# Editing a nanobody against auxin-induced protein 15A

A glutamine stands partway along a helical face of auxin-induced protein 15A from Cajanus cajan, flanked by acidic and hydrophobic side chains. This face is the site for our 122-residue nanobody. The structures and outcomes are all computational: a prediction decides each verdict, with no assay behind it.

Target sequence: MEVPKGCLVVYVGEKMKRFVIPISYLIQPSFQDLLSQAEEEFGYDHPMGGLTIPCSVEVFQDITSTFN

Starting nanobody: QVQLQESGGGLVQAGGSLRLSCAKSGRNFLPYAMGWFRQAPGKEREFVAAISILEGSTNYADSVKGRFTILRDKGMNTAYLQMNSLEPEDTAVYYCAAKRRKSRDELDYDFWGQGTQVTVSS

The two are predicted to dock like this:
Amino acid sequence: MEVPKGCLVVYVGEKMKRFVIPISYLIQPSFQDLLSQAEEEFGYDHPMGGLTIPCSVEVFQDITSTFN
Amino acid sequence: QVQLQESGGGLVQAGGSLRLSCAKSGRNFLPYAMGWFRQAPGKEREFVAAISILEGSTNYADSVKGRFTILRDKGMNTAYLQMNSLEPEDTAVYYCAAKRRKSRDELDYDFWGQGTQVTVSS
Repeated sequence: MEVPKGCLVVYVGEKMKRFVIPISYLIQPSFQDLLSQAEEEFGYDHPMGGLTIPCSVEVFQDITSTFN
Repeated sequence: QVQLQESGGGLVQAGGSLRLSCAKSGRNFLPYAMGWFRQAPGKEREFVAAISILEGSTNYADSVKGRFTILRDKGMNTAYLQMNSLEPEDTAVYYCAAKRRKSRDELDYDFWGQGTQVTVSS
């Protein structure tokens, strides 16, 4: 379970699907907005730690596919 | 500065179809929702349709359900309104709007386009 340098792990959706993403995504304005909106909408507390994003996997993949 | 630009309006015969587009430009942000409103002469502006990013849901005014479909691109930078089975009563200026954050007033949108005219003739 090695995380590459310059990357972080996120868990997405109600089934907590694991993604490894570049840290550079954190500075993308639309990624920041996704995080803020998802937390506000779903009100989330992750008992296992790590970055958790309570949006659908489809939305996560849609938005992150536009970063490159 | 955020700009919304509508396109695709025009003159169409009753029963026809049009597709409106709304392109968001300027400051980069992820809208919580994008929507369409319309205003006919002498009437107040009314809600038509909206799509929200997180809920993955669409919402329509009763008068357009089954005839209009709202769509988005992957990045929520463009919204579309597919209008089928158009009626003369659909004649109006159609405005695109975008909402950065969820709010208690679901019809309170932050950014507005200048509008595009749709005219449906019999």

Numbering is sequential along each chain, not an antibody scheme. Initially, binder L30 in CDR1 nestles among target S30, D33, L34 and I63, its backbone hydrogen-bonding to D33 and that glutamine, Q37. In CDR2, binder I53 meets target V59, and binder L54 meets target Q37, A38 and E41. CDR3's R100, R101 and K102 form salt bridges with target D33, E40 and E41, respectively. Each step edits the baseline, the best design so far.

## Step 1: Y32->H

The Y32->H change seems to do nothing for predicted binding. In CDR1, the tyrosine only grazes target Q37 and E41. Histidine hydrogen-bonds to Q37, but binder R100 loses its backbone bond to that residue, plausibly an even trade.

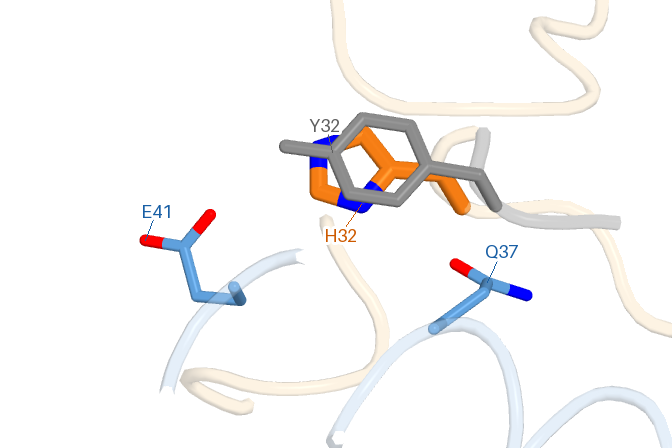
Y32->H near target Q37 and E41, with the old side chain gray, the new one orange and target residues blue. Dashes in these pictures mark polar contacts in a single prediction; the text goes by what most predictions agree on, which may be fewer bonds.

## Step 2: N28->L/P31->E/R100->L

With N28->L/P31->E/R100->L, the predicted hold is far looser. Binder N28 and P31 only brush target P29 and Q37, while R100 bridges to target D33. The variant has no dependable placement. Removing a positive charge and adding a negative one may suit this acidic face poorly, but the edits cannot be separated.

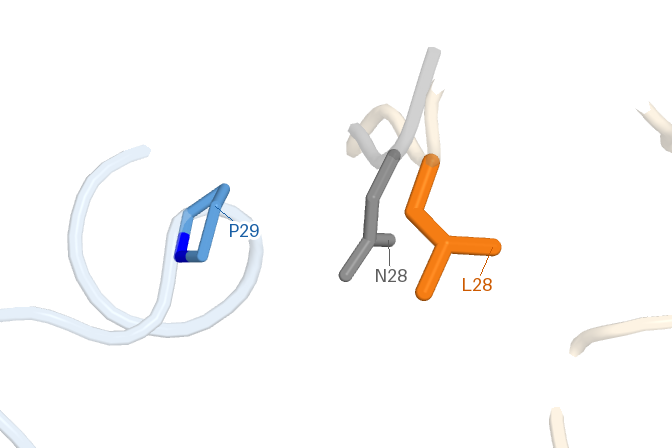
N28->L near target P29, overlaid on the earlier pose.

## Step 3: N28->L/Y32->K/R100->K

Relative to the baseline, N28->L/Y32->K/R100->K makes a much poorer predicted binder. Lysine preserves the charge that faces target D33, and position 32 adds another, yet the model cannot place the nanobody reliably. Leucine 28 is shared with the previous step, though never tested alone.

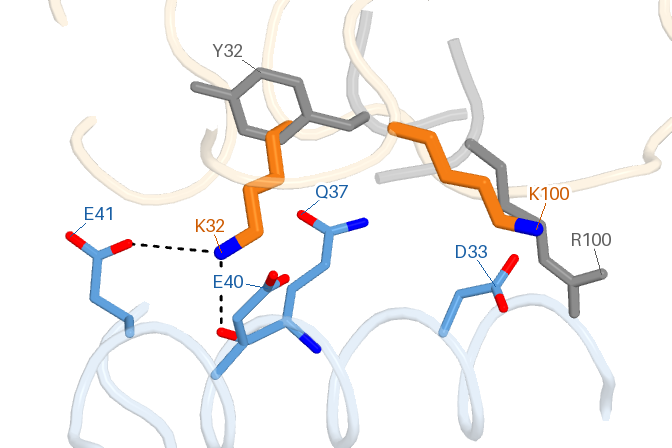
R100->K and Y32->K with target D33, Q37, E40 and E41.

## Step 4: L30->P/P31->Y/R101->G

L30->P/P31->Y/R101->G yields a far looser binder in the prediction. No convincing arrangement emerges. Proline removes binder L30's side chain and backbone NH, tyrosine adds bulk near target Q37, and glycine forfeits the bridge to target E40. Any of these could contribute.

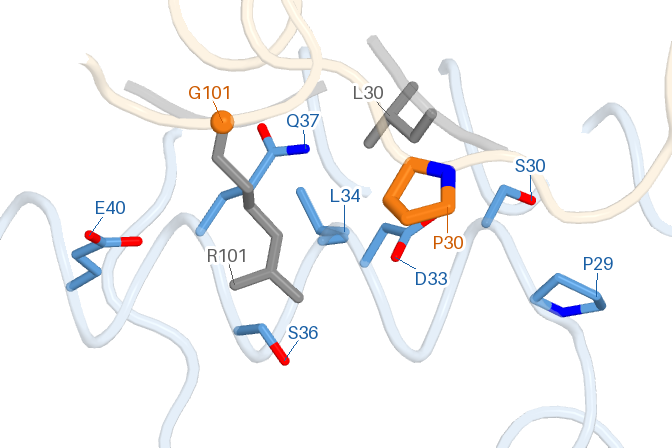
L30->P and R101->G overlaid on the earlier pose, near target S30, D33, L34, Q37 and E40.

## Step 5: N28->T/R100->G/K102->R

The binder with N28->T/R100->G/K102->R is predicted to match the baseline. T28 and G100 make no lasting contact, while R102 keeps the bridge to target E41 and also touches E40. Binder R101 loses its bridge to target E40, and binder Y32 hydrogen-bonds there instead. The original CDR3 bridges appear partly replaceable.

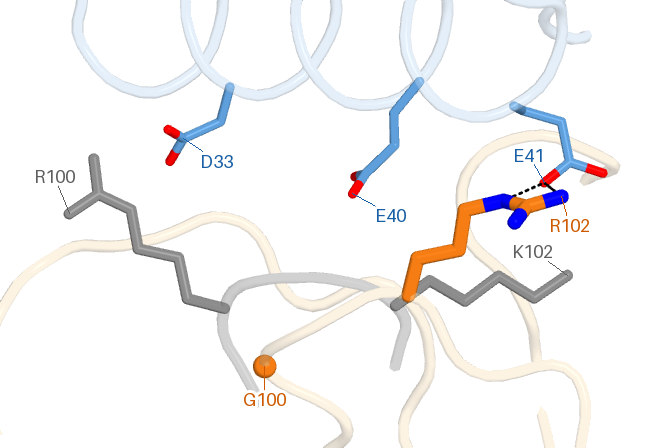
K102->R and R100->G with target D33, E40 and E41.

## Step 6: Y32->V

Predicted binding after Y32->V is on par with the baseline. Valine rests against target Q37 more fully than tyrosine does, while binder R100 loses its links to target D33 and Q37. Again R100's contacts seem expendable.

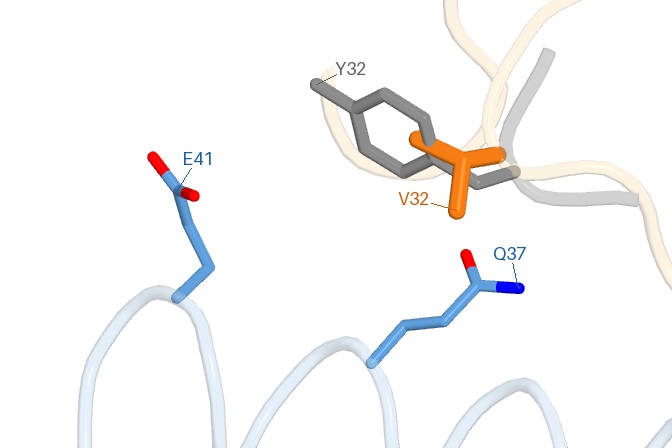
Y32->V beside target Q37 and E41.

## Step 7: N28->D

The N28->D change seems to help predicted binding, and it enters the baseline. Asparagine skims target P29 and aspartate has no consistent partner, so local contacts do not explain the gain. Elsewhere, binder I53 picks up target Q37, C55 and a backbone hydrogen bond with S56, while binder L54 leaves target Q37 and E41. The effect may be indirect.

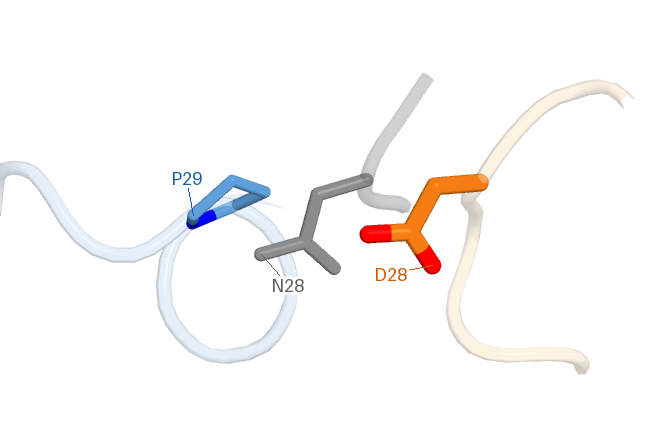
N28->D near target P29.

## Step 8: L30->V/Y32->W/L54->Q

L30->V/Y32->W/L54->Q greatly loosens the modelled hold. The binding geometry becomes uncertain. Valine shortens the side chain reaching target L34 and I63, tryptophan adds bulk against target Q37, and glutamine makes a lightly engaged CDR2 position polar. Their shares of the loss are unknown.

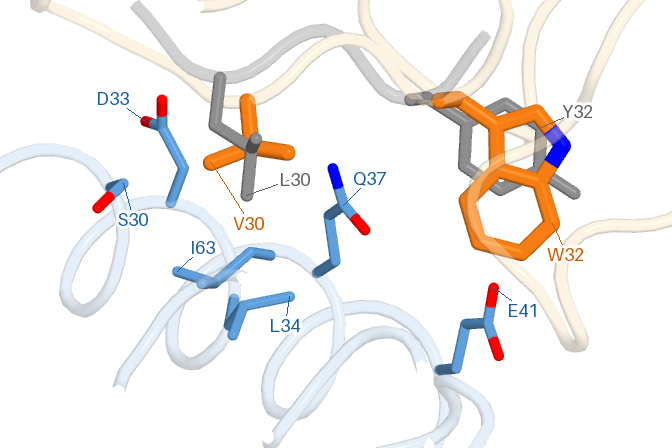
L30->V and Y32->W with target S30, D33, L34, Q37, E41 and I63.

## Step 9: Y32->R/L54->V/E55->S

Against the baseline, Y32->R/L54->V/E55->S makes a poorer predicted binder. The pose shifts. R32 keeps tyrosine's contact with target Q37 and bridges to E40, and V54 settles against target Q37, A38 and F42. Binder E55 lies against target S56, near the like charge of E14; its serine replacement merely grazes target E41 and F42. Binder I53 loses its recent gains, which may outweigh the new contacts.

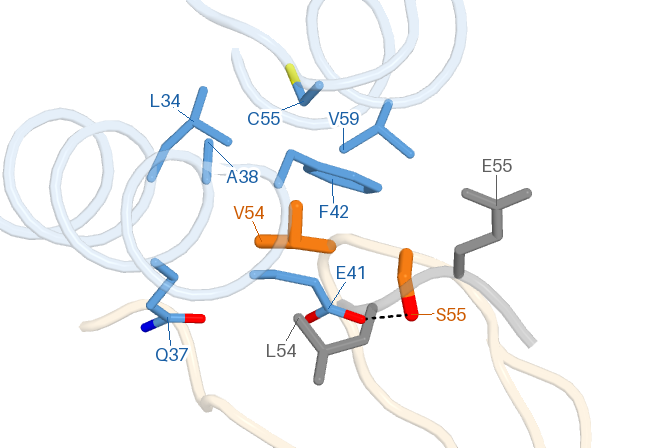
L54->V and E55->S near target Q37, A38, E41 and F42, with the old binder overlaid on the new pose.

## Step 10: E55->K

E55->K alone yields a looser predicted binder. Reversing the charge should relieve repulsion from target E14, but it replaces a residue resting on target S56. With no trustworthy pose, the contacts cannot explain the result.

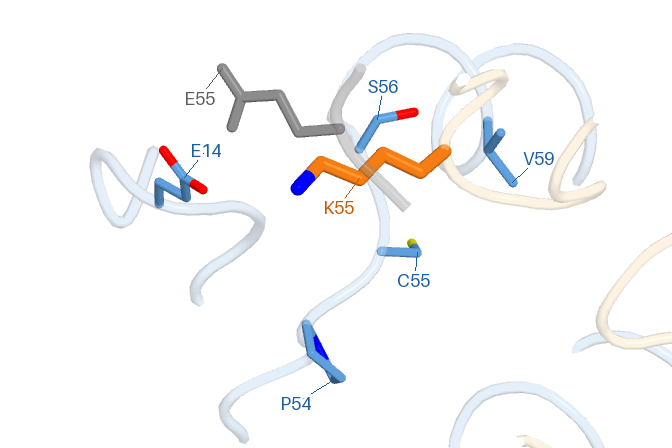
E55->K overlaid on the earlier pose, near target E14, P54, C55, S56 and V59.

## Step 11: Y32->R/L54->V/E55->K

The binder with Y32->R/L54->V/E55->K is predicted to outbind the baseline, and all three edits carry forward. The pose shifts: R32 bridges to target E40, V54 meets target Q37 and A38, K55 lies against target E41, and binder I53 reaches target I63.

Only position 55 differs from step 9, so lysine beats serine in this setting, perhaps because a long, positive side chain suits target E41. Since lysine alone hurts, its benefit seems to depend on one or both companion edits.

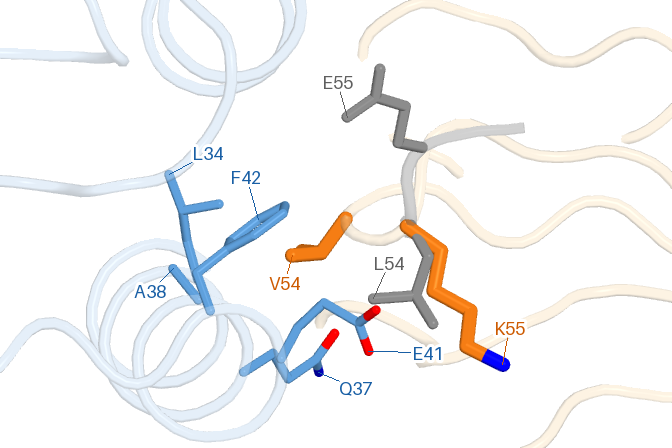
L54->V and E55->K near target Q37, A38 and E41, with the old binder overlaid on the new pose.

## Step 12: L30->V

Predicted binding after L30->V is worse than the baseline's. Valine keeps the backbone hydrogen bonds and still touches target S30, D33 and I63, but no longer reaches L34. Binder I53 also loses target V59 and I63. Leucine's extra length probably helps seat both loops on this hydrophobic patch.

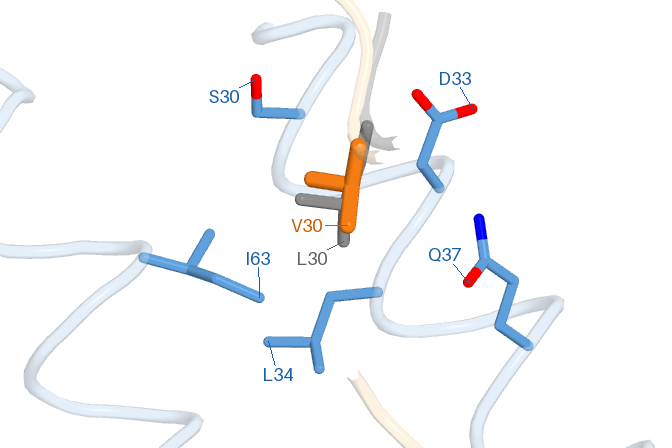
L30->V among target S30, D33, L34, Q37 and I63.

## Step 13: I53->Q

The I53->Q change seems to hurt predicted binding badly. Isoleucine spans target V59 and I63, whereas glutamine retains only I63. A polar amide is probably a poor substitute for branched hydrocarbon between these nonpolar side chains.

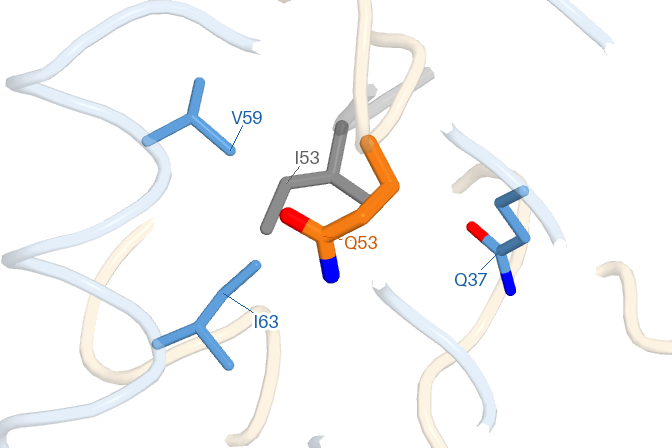
I53->Q with target Q37, V59 and I63.

## Step 14: G56->E

With G56->E the predicted hold is tighter, and the edit joins the baseline. The CDR2 glycine has no stable contact. Glutamate hydrogen-bonds to target S56 and leans on V59, apparently gaining enough to offset the nearby negative charge of target E58.

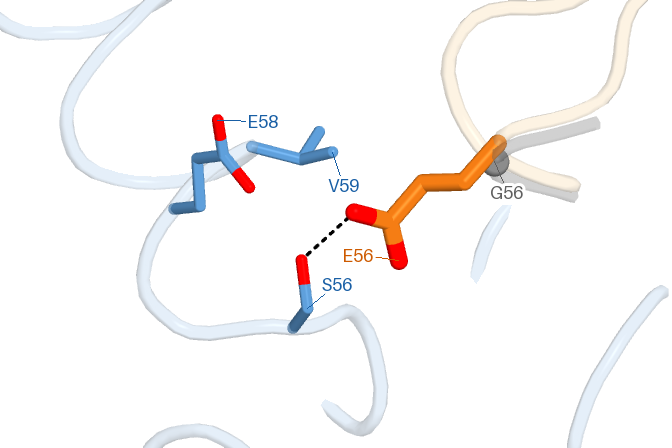
G56->E with target S56, E58 and V59.

## Step 15: V54->D

Relative to the baseline, V54->D makes a far poorer predicted binder. Valine sits against target Q37, E41 and F42, while aspartate only brushes target Q37 and P54. A carboxylate is likely unwelcome between an aromatic ring and a glutamate.

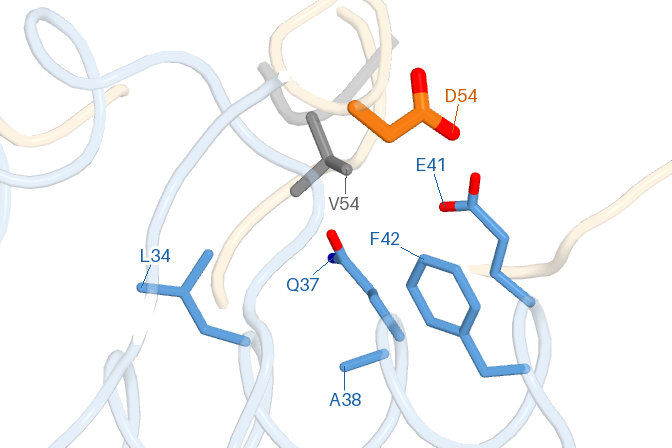
V54->D near target L34, Q37, A38, E41 and F42.

## Step 16: F29->P

F29->P yields a much looser binder in the model. The phenylalanine hardly contacts target S30 and D33, and proline still skims D33, so the contacts explain little. Proline may distort CDR1 next to binder L30, or the ring may support the loop from within.

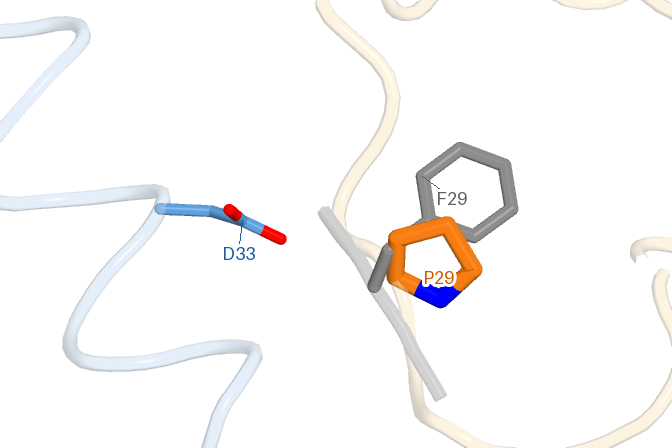
F29->P near target D33.

## The resulting design

The best design is that of step 14, carrying N28->D/Y32->R/L54->V/E55->K/G56->E. It is predicted to bind far better than the start, with moderate confidence in the modelled interface.

Final nanobody: QVQLQESGGGLVQAGGSLRLSCAKSGRDFLPRAMGWFRQAPGKEREFVAAISIVKESTNYADSVKGRFTILRDKGMNTAYLQMNSLEPEDTAVYYCAAKRRKSRDELDYDFWGQGTQVTVSS

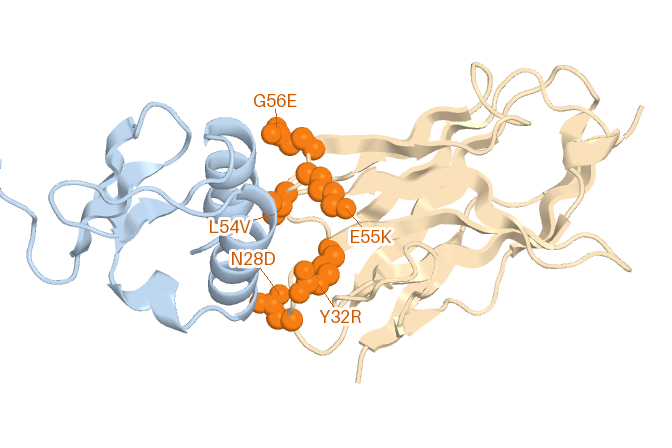
The final complex, with the target pale blue, the binder pale orange and side chains changed from the start as orange spheres.

## What this target wants

The predictions favor a hydrophobic center: binder L30 reaching target L34 and I63, binder I53 spanning target V59 and I63, and binder V54 against target Q37 and F42.

Around it, they favor binder R32 and K55 facing target E40 and E41, adopted together with V54, and binder E56 hydrogen-bonding to target S56. Aspartate is preferred to asparagine at binder position 28, for unclear reasons. Framework R72 and K74 meet target D62 but go untested, and CDR3's initial salt bridges are absent from the final interface.

The models argue against shortening binder L30, putting glutamine at 53 or aspartate at 54, and introducing proline at 29. Although this face is acidic, added positive charge is not enough by itself: its predicted value depends on the surrounding residues and the pose.